# Substitutions in a minibinder against pyruvate ferredoxin oxidoreductase

The target is a bacterial pyruvate ferredoxin oxidoreductase.

Target sequence: MKEIRIHGRGGQGAVTAAVLLADAAFNDGLYSQAFPSFGSERMGAPVQSFVRVDNDIIRRRDQVYTPDYLIIQDYTLLSAINVLYGLKEDGLCLIDSEKTPEEFDLDTKAKVVTVPATRIAREVIGRPIQNTTLVGALAGATGLISVEAIKNSVKNRFPGAIGEKNAEAVQVAYDMLKGGR

Starting binder: PGFDKILDDADGERPVTRAEALAEFPAAEQREGVAMLIALYQRMLAHRPPGDSDPIPIVLDGEPMVLTVTRRRN

Computed backbone of the complex, before any changes:
């Protein structure tokens, strides 16, 4: 079983990212689970979403307290809340940033990776909404889910030209993190 | 504790419609997210035996709740 916790702010589509991951995992022939933690749905307030992926039926229904993977949609959360809590030492923390992982100086043994997902989304999609791009980055960094399954899930969610642009951004971020970037 | 019966068929209550389930969530972003989750779980359940159900755990304002999606026996 692999457990993912997504940390974002209201308006960044953390639930959409979780749904896309779970849908793509399902299309790859895996068992998956996605579920939200809604707070006061104010723009910019901290929010969470959760994903589980396994080869067997998933019986757990609690929040992800010990994630294998973190997605941090907004790196300012690192100073606002303890987003790293329970991150496994053999895990991975993916951050949307132009900064290097070393610039964050995080207190974890897990692998820290960064991707300029907002910039990729702005340049490729024409919008700074990076949730789909980060899903592609996670797949590239971990190999958890095929990039083709993610692109198909994205195009089904966003029909037409916007879906094609989101799928392109997914591929760009995936390629950046796969095999040494 | 939360209200475990919100979006739940416990106590022999009738199944709720999608519109009834979504009405429990006051924010548009919440409703959109729950609608996507319902659609995802319905699709996953289509590959399971008729009558199977899958609970969607949801936290709303720190309160745990469950939305149970059931594959119809038809």
């Amino acid at each position: 079983m692999k457990e993912i916790r997504i940390h974002g702010r209201g308006g960044q589509g953390a639930v959409t990212a979780a749904v896309l991951l779970a849908d793509a995992a399902f299309n790859d022939g895996l068992y998956s689970q996605a579920f939200p933690s809604f707070g006061s749905e104010r723009m910019g307030a901290p929010v969470q979403s959760f994903v589980r992926v396994d080869n067997d039926i998933i019986r757990r229904r609690d929040q992800v307290y010990t994630p294998d993977y973190l997605i941090i949609q907004d790196y300012t959360l690192l100073s606002a809340i303890n987003v790293l809590y329970g991150l496994k030492e053999d895990g991975l923390c993916l951050i949307d940033s132009e900064k290097t992982p070393e610039e964050f100086d995080l207190d974890t043994k897990a692998k820290v990776v960064t991707v300029p997902a907002t910039r990729i989304a702005r340049e490729v999609i024409g919008r700074p909404i990076q949730n789909t791009t980060l899903v592609g980055a996670l797949a590239g960094a971990t190999g958890l889910i095929s990039v083709e399954a993610i692109k198909n899930s994205v195009k089904n969610r966003f029909p037409g030209a916007i879906g094609e642009k989101n799928a392109e951004a997914v591929q760009v971020a995936y390629d950046m993190l796969k095999g040494g970037r | 504790p939360g209200f475990d019966k919100i979006l739940d068929d416990a106590d022999g209550e009738r199944p709720v419609t999608r519109a009834e389930a979504l009405a429990e969530f006051p924010a548009a972003e919440q409703r959109e997210g729950v609608a996507m989750l319902i659609a995802l779980y319905q699709r996953m359940l289509a590959h399971r035996p008729p009558g199977d159900s899958d609970p969607i755990p949801i936290v709303l304002d720190g309160e745990p709740m469950v939305l149970t999606v059931t594959r119809r026996r038809n």

All structures and effects on binding here are computed, not measured.

## L40A

The predicted verdict on L40A is an impaired binder. L40, on the binder's second helix, rests against target V19, A22 and D23, whereas alanine only grazes V19. The shorter side chain probably leaves this stretch of target helix poorly covered, and leucine stays.

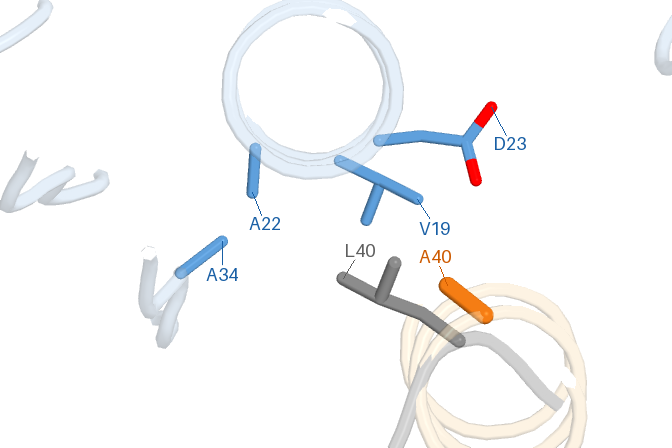
L40A beside target V19, A22 and D23, with the old side chain gray, the new one orange and target residues blue. Here and below, any dashes link polar atoms that lie close in one sampled model; the text follows the consensus of the predictions, so the two can differ.

## E29Y and I58V

If E29Y and I58V go ahead, the starting design is predicted to remain the better binder by far. Binder E29 hydrogen-bonds to the target's G11 backbone, despite lying near the like-charged target E41, and I58, on the binder's third strand, meets target P36 and F38. The candidate cannot be placed reliably on the target, so neither substitution can be singled out.

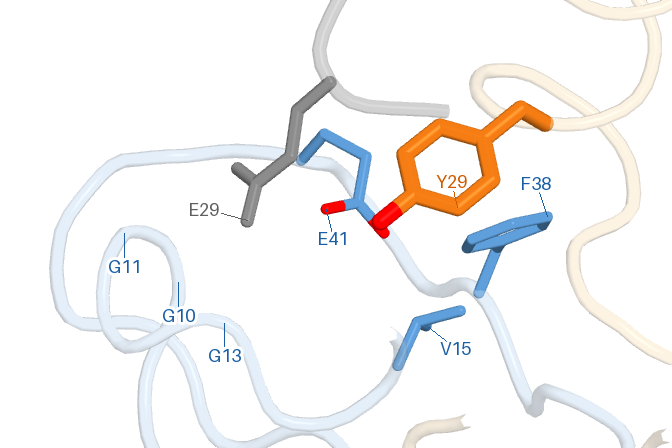
E29Y near target G11 and E41, with the candidate overlaid on the earlier design's pose.

## G33D

One would expect G33D to bind more tightly than the starting design. Glycine, on the binder's second helix, hardly reaches target V15. Aspartate lies against target V15 and F38, and binder M36 gains contact with V15 too. No salt bridge appears, so the benefit may come from filling space or steadying the helix. G33D is carried forward.

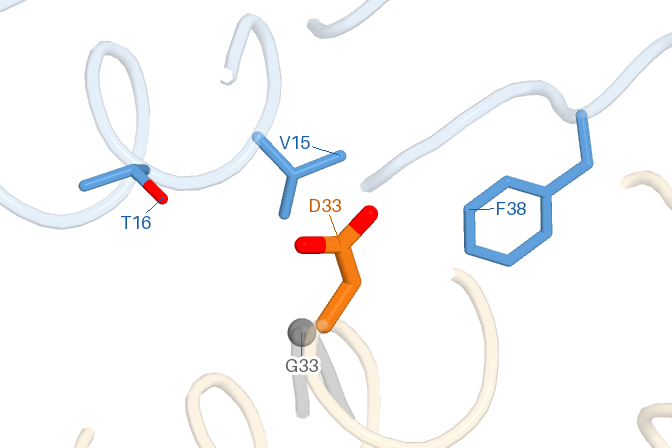
G33D with target V15, T16 and F38.

## R48A and I58V

Consider R48A with I58V: relative to the best design so far, predicted affinity is sharply lowered. Neither arginine nor alanine at binder loop position 48 has a stable target contact, and valine keeps isoleucine's partners, target P36 and F38. Binder A27 loses touch with target E41, but the contacts hardly explain so large a drop.

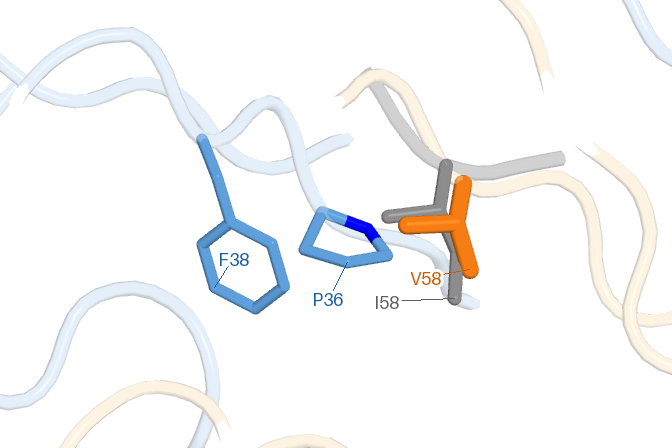
I58V with target P36 and F38.

## M36E

For M36E, the computed verdict is a badly impaired binder. Methionine reaches from the binder's second helix across target V15, T16, V19 and R157. Glutamate forms a hydrogen bond to T16 and a salt bridge with R157 but abandons the valines, while binder A27, E29 and Q30 also lose contacts. The new polar bonds apparently cannot pay for putting a charge beside that hydrophobic patch.

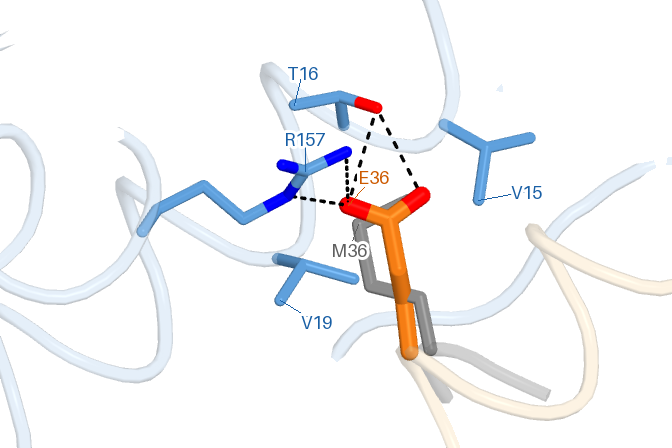
M36E among target V15, T16, V19 and R157.

## R43I

With R43I in place, the candidate is predicted to fall far behind the best design so far. R43, on the binder's second helix, makes a salt bridge with target D23, leans on F26 and hydrogen-bonds to N27. Isoleucine can supply neither polar interaction, which may be why no dependable binding arrangement emerges.

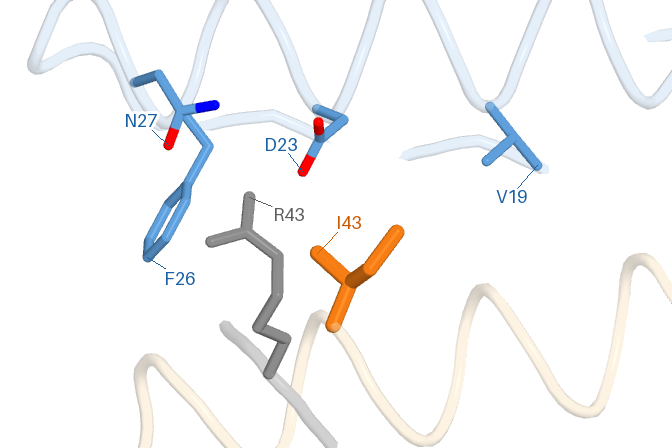
R43I near target D23, F26 and N27, with the candidate superimposed on the earlier design's pose.

## M36Y

M36Y is expected to bind about as tightly as the best design so far. Tyrosine retains target T16, V19 and R157 but loses V15, while binder L40 picks up target A22. Unlike glutamate, the ring plausibly offers enough nonpolar surface to stand in for methionine. With no clear gain, M36 stays.

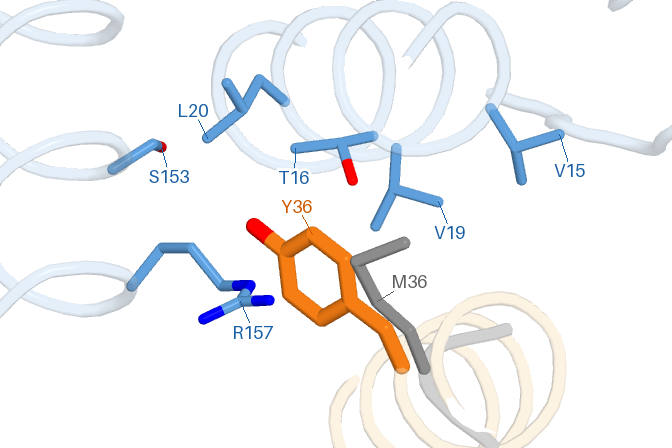
M36Y with target V15, T16, V19 and R157.

## Y41H and V59T

Take Y41H with V59T: modelled affinity rises above that of the best design so far. On the binder's helix, tyrosine's hydrogen bond to the target A34 backbone gives way to histidine resting against target Q33. On the strand, threonine keeps valine's contact with target S37 and backbone bond to F38, but loses Q63 and the backbone bond to P36.

Elsewhere, binder L37 reaches target F35, binder R48 meets target I57, and binder D52 forms a salt bridge with target R59, although binder E29 releases target G11. The gain may reflect this wider resettling, and neither substitution can take sole credit. Both are carried forward with G33D.

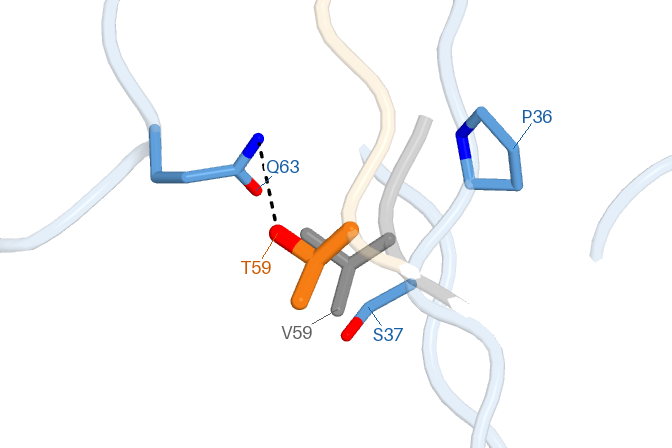
V59T with target P36, S37 and Q63.

## L37F

The verdict on L37F is a weaker predicted binder. Phenylalanine touches the same target residues as this helical leucine: V15, V19, A34, F35 and P36. However, its binder neighbor M36 loses target V15, T16 and V19. The bulkier ring may lift that part of the helix, outweighing a new backbone hydrogen bond from binder S53 to target R59.

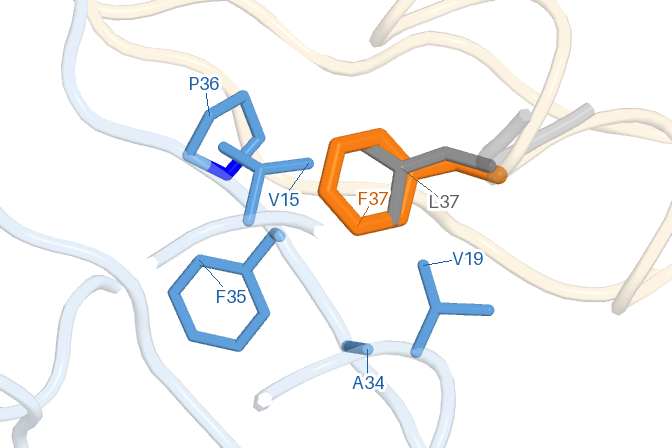
L37F amid target V15, V19, A34, F35 and P36.

## R43L

If R43L is made, the best design so far remains much the better binder in the prediction. Leucine merely brushes target D23, giving up arginine's salt bridge and its contacts with F26 and N27. Binder H41 and P57 also lose target Q33. Together with R43I, this suggests that hydrophobic bulk cannot replace arginine's reach and charge.

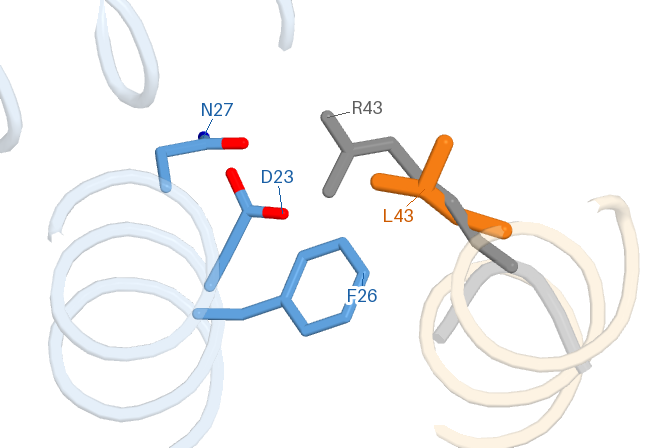
R43L with target D23, F26 and N27.

## P57W and V66E

One would expect P57W with V66E to bind far more weakly than the best design so far. Tryptophan keeps proline's contacts with target F35 and R61 but loses Q33. On the binder's fourth strand, V66 touches target R61, whereas glutamate finds no lasting partner despite its complementary charge. Binder M36 and L37 also leave target V15. Either substitution could be disturbing the fit.

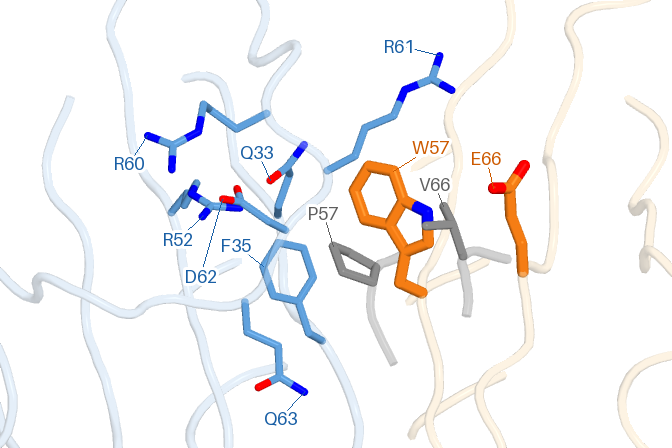
P57W and V66E with target Q33, F35 and R61.

## R48A

Now consider R48A alone: predicted affinity falls far below that of the best design so far. In this background, binder R48 lies against target I57, though close to the positive R59. Alanine loses that contact, and binder D52 and P55 both let go of target R59. Arginine may therefore help position the loop and the strand that follows.

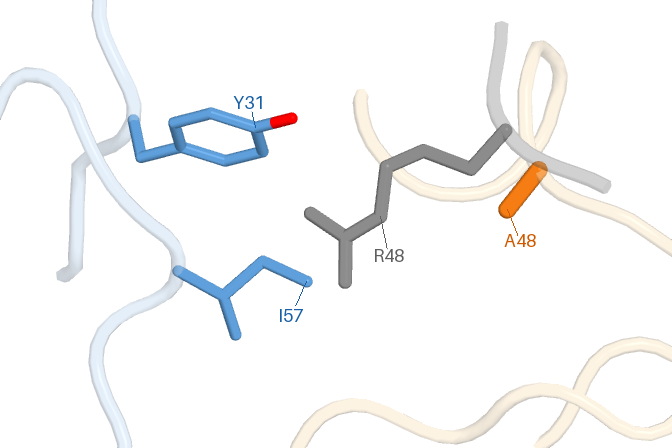
R48A with target Y31 and I57.

## L40W and I56M

For L40W with I56M, the modelled verdict is an impaired binder. Tryptophan keeps target V19 and D23, adds A22 and hydrogen-bonds to D23, while methionine preserves the strand's contact with target F35. Yet binder R43 loses target F26 and N27, and binder H41 loses target Q33. Crowding by the large ring is plausible, but I56M could contribute.

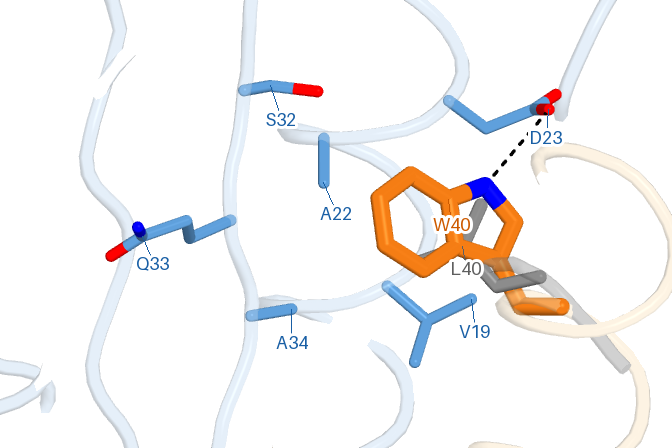
L40W with target V19, A22 and D23.

## M44A and D61E

Should M44A and D61E go ahead, the best design so far is predicted to keep its lead. Alanine still touches target F26, but its helical neighbor R43 no longer does. In the binder's loop, glutamate keeps the backbone bond to target F38 while trading aspartate's hydrogen bond to the S40 backbone for contact with G39. Either loss might account for the decline.

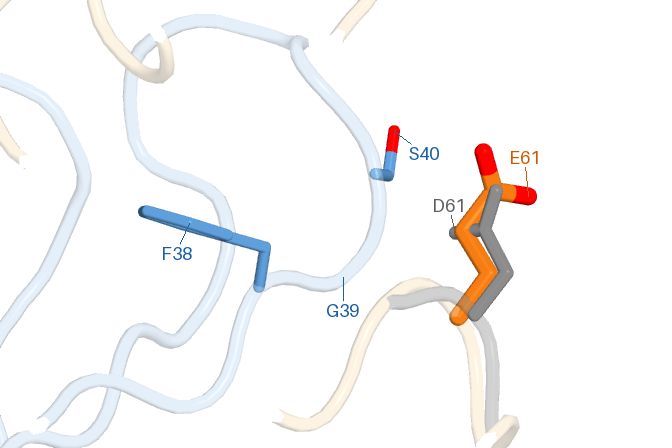
D61E with target F38, G39 and S40.

## D8E and R48I

D8E with R48I is expected to bind much more weakly than the best design so far. D8, on the binder's first strand, has a salt bridge with target R61 that the longer glutamate does not keep. Isoleucine loses target I57, and the bridge from binder D52 to target R59 disappears, as with R48A. That parallel implicates position 48 without clearing D8E.

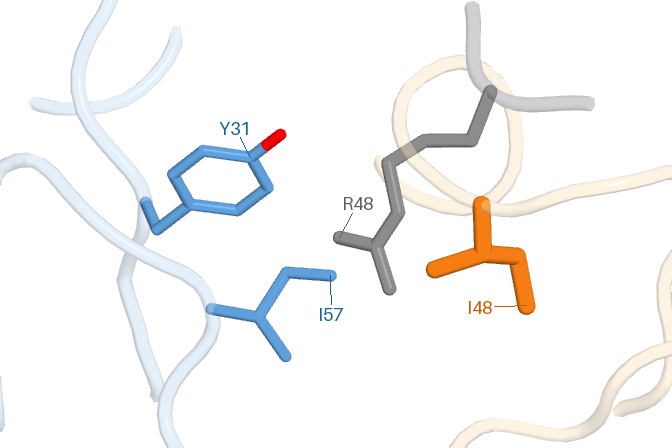
R48I with target Y31 and I57.

## Q30R and L40K

Consider Q30R with L40K: computed affinity is greatly reduced relative to the best design so far. Q30, on the binder's second helix, touches target F38 and hydrogen-bonds to E41, while binder L40 covers target V19 and D23. Positive charges might seem suited to these acidic neighbors, but the candidate's placement is too uncertain to interpret. Burying lysine against V19 is one possible cost.

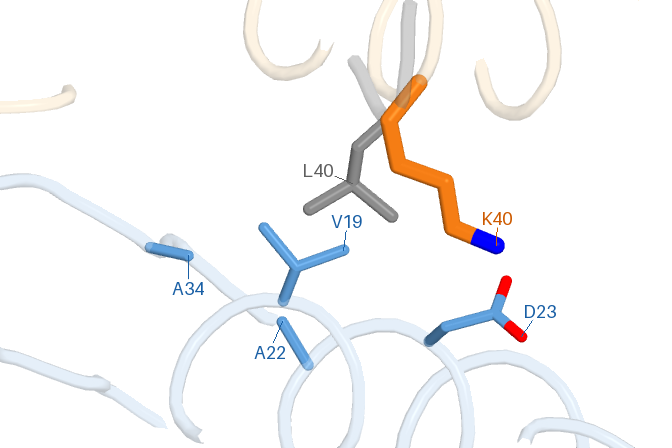
L40K near target V19, A22 and D23, with the candidate laid over the earlier design's pose.

## What this target wants from a binder

The best design overall carries G33D, Y41H and V59T. It is predicted to bind far better than the start, with a confidently modelled interface.

Final sequence: PGFDKILDDADGERPVTRAEALAEFPAAEQREDVAMLIALHQRMLAHRPPGDSDPIPITLDGEPMVLTVTRRRN

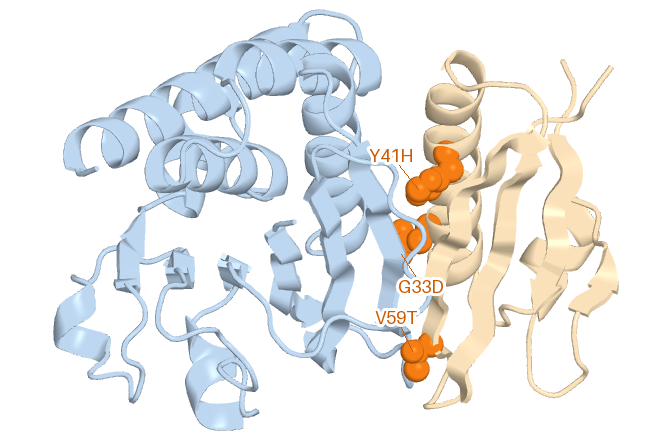
The final complex, with the target pale blue, the binder pale orange and the G33D, Y41H and V59T side chains as orange spheres.

The predictions favor a binder helix that covers target V15 and V19 with well-fitted nonpolar side chains: methionine or tyrosine at 36, and leucine at 37 and 40. Aspartate is preferred over glycine at 33, and arginine at 43 suits target D23, F26 and N27.

Alongside, binder residues 55 to 61 follow the target's Q33 to S40 stretch, using nonpolar packing and backbone hydrogen bonds to F38. Binder R48 appears to support the salt bridge from D52 to target R59, while binder D8 pairs with target R61. H41 and T59 are favored as a pair, their separate effects unknown.

The predictions argue against glutamate at binder position 36, phenylalanine at 37, alanine at 40, and swapping either R43 or R48 for an aliphatic residue. They also favor preserving the neighbors' fit, since a new hydrogen bond or salt bridge can come with a worse design when the surrounding packing is lost.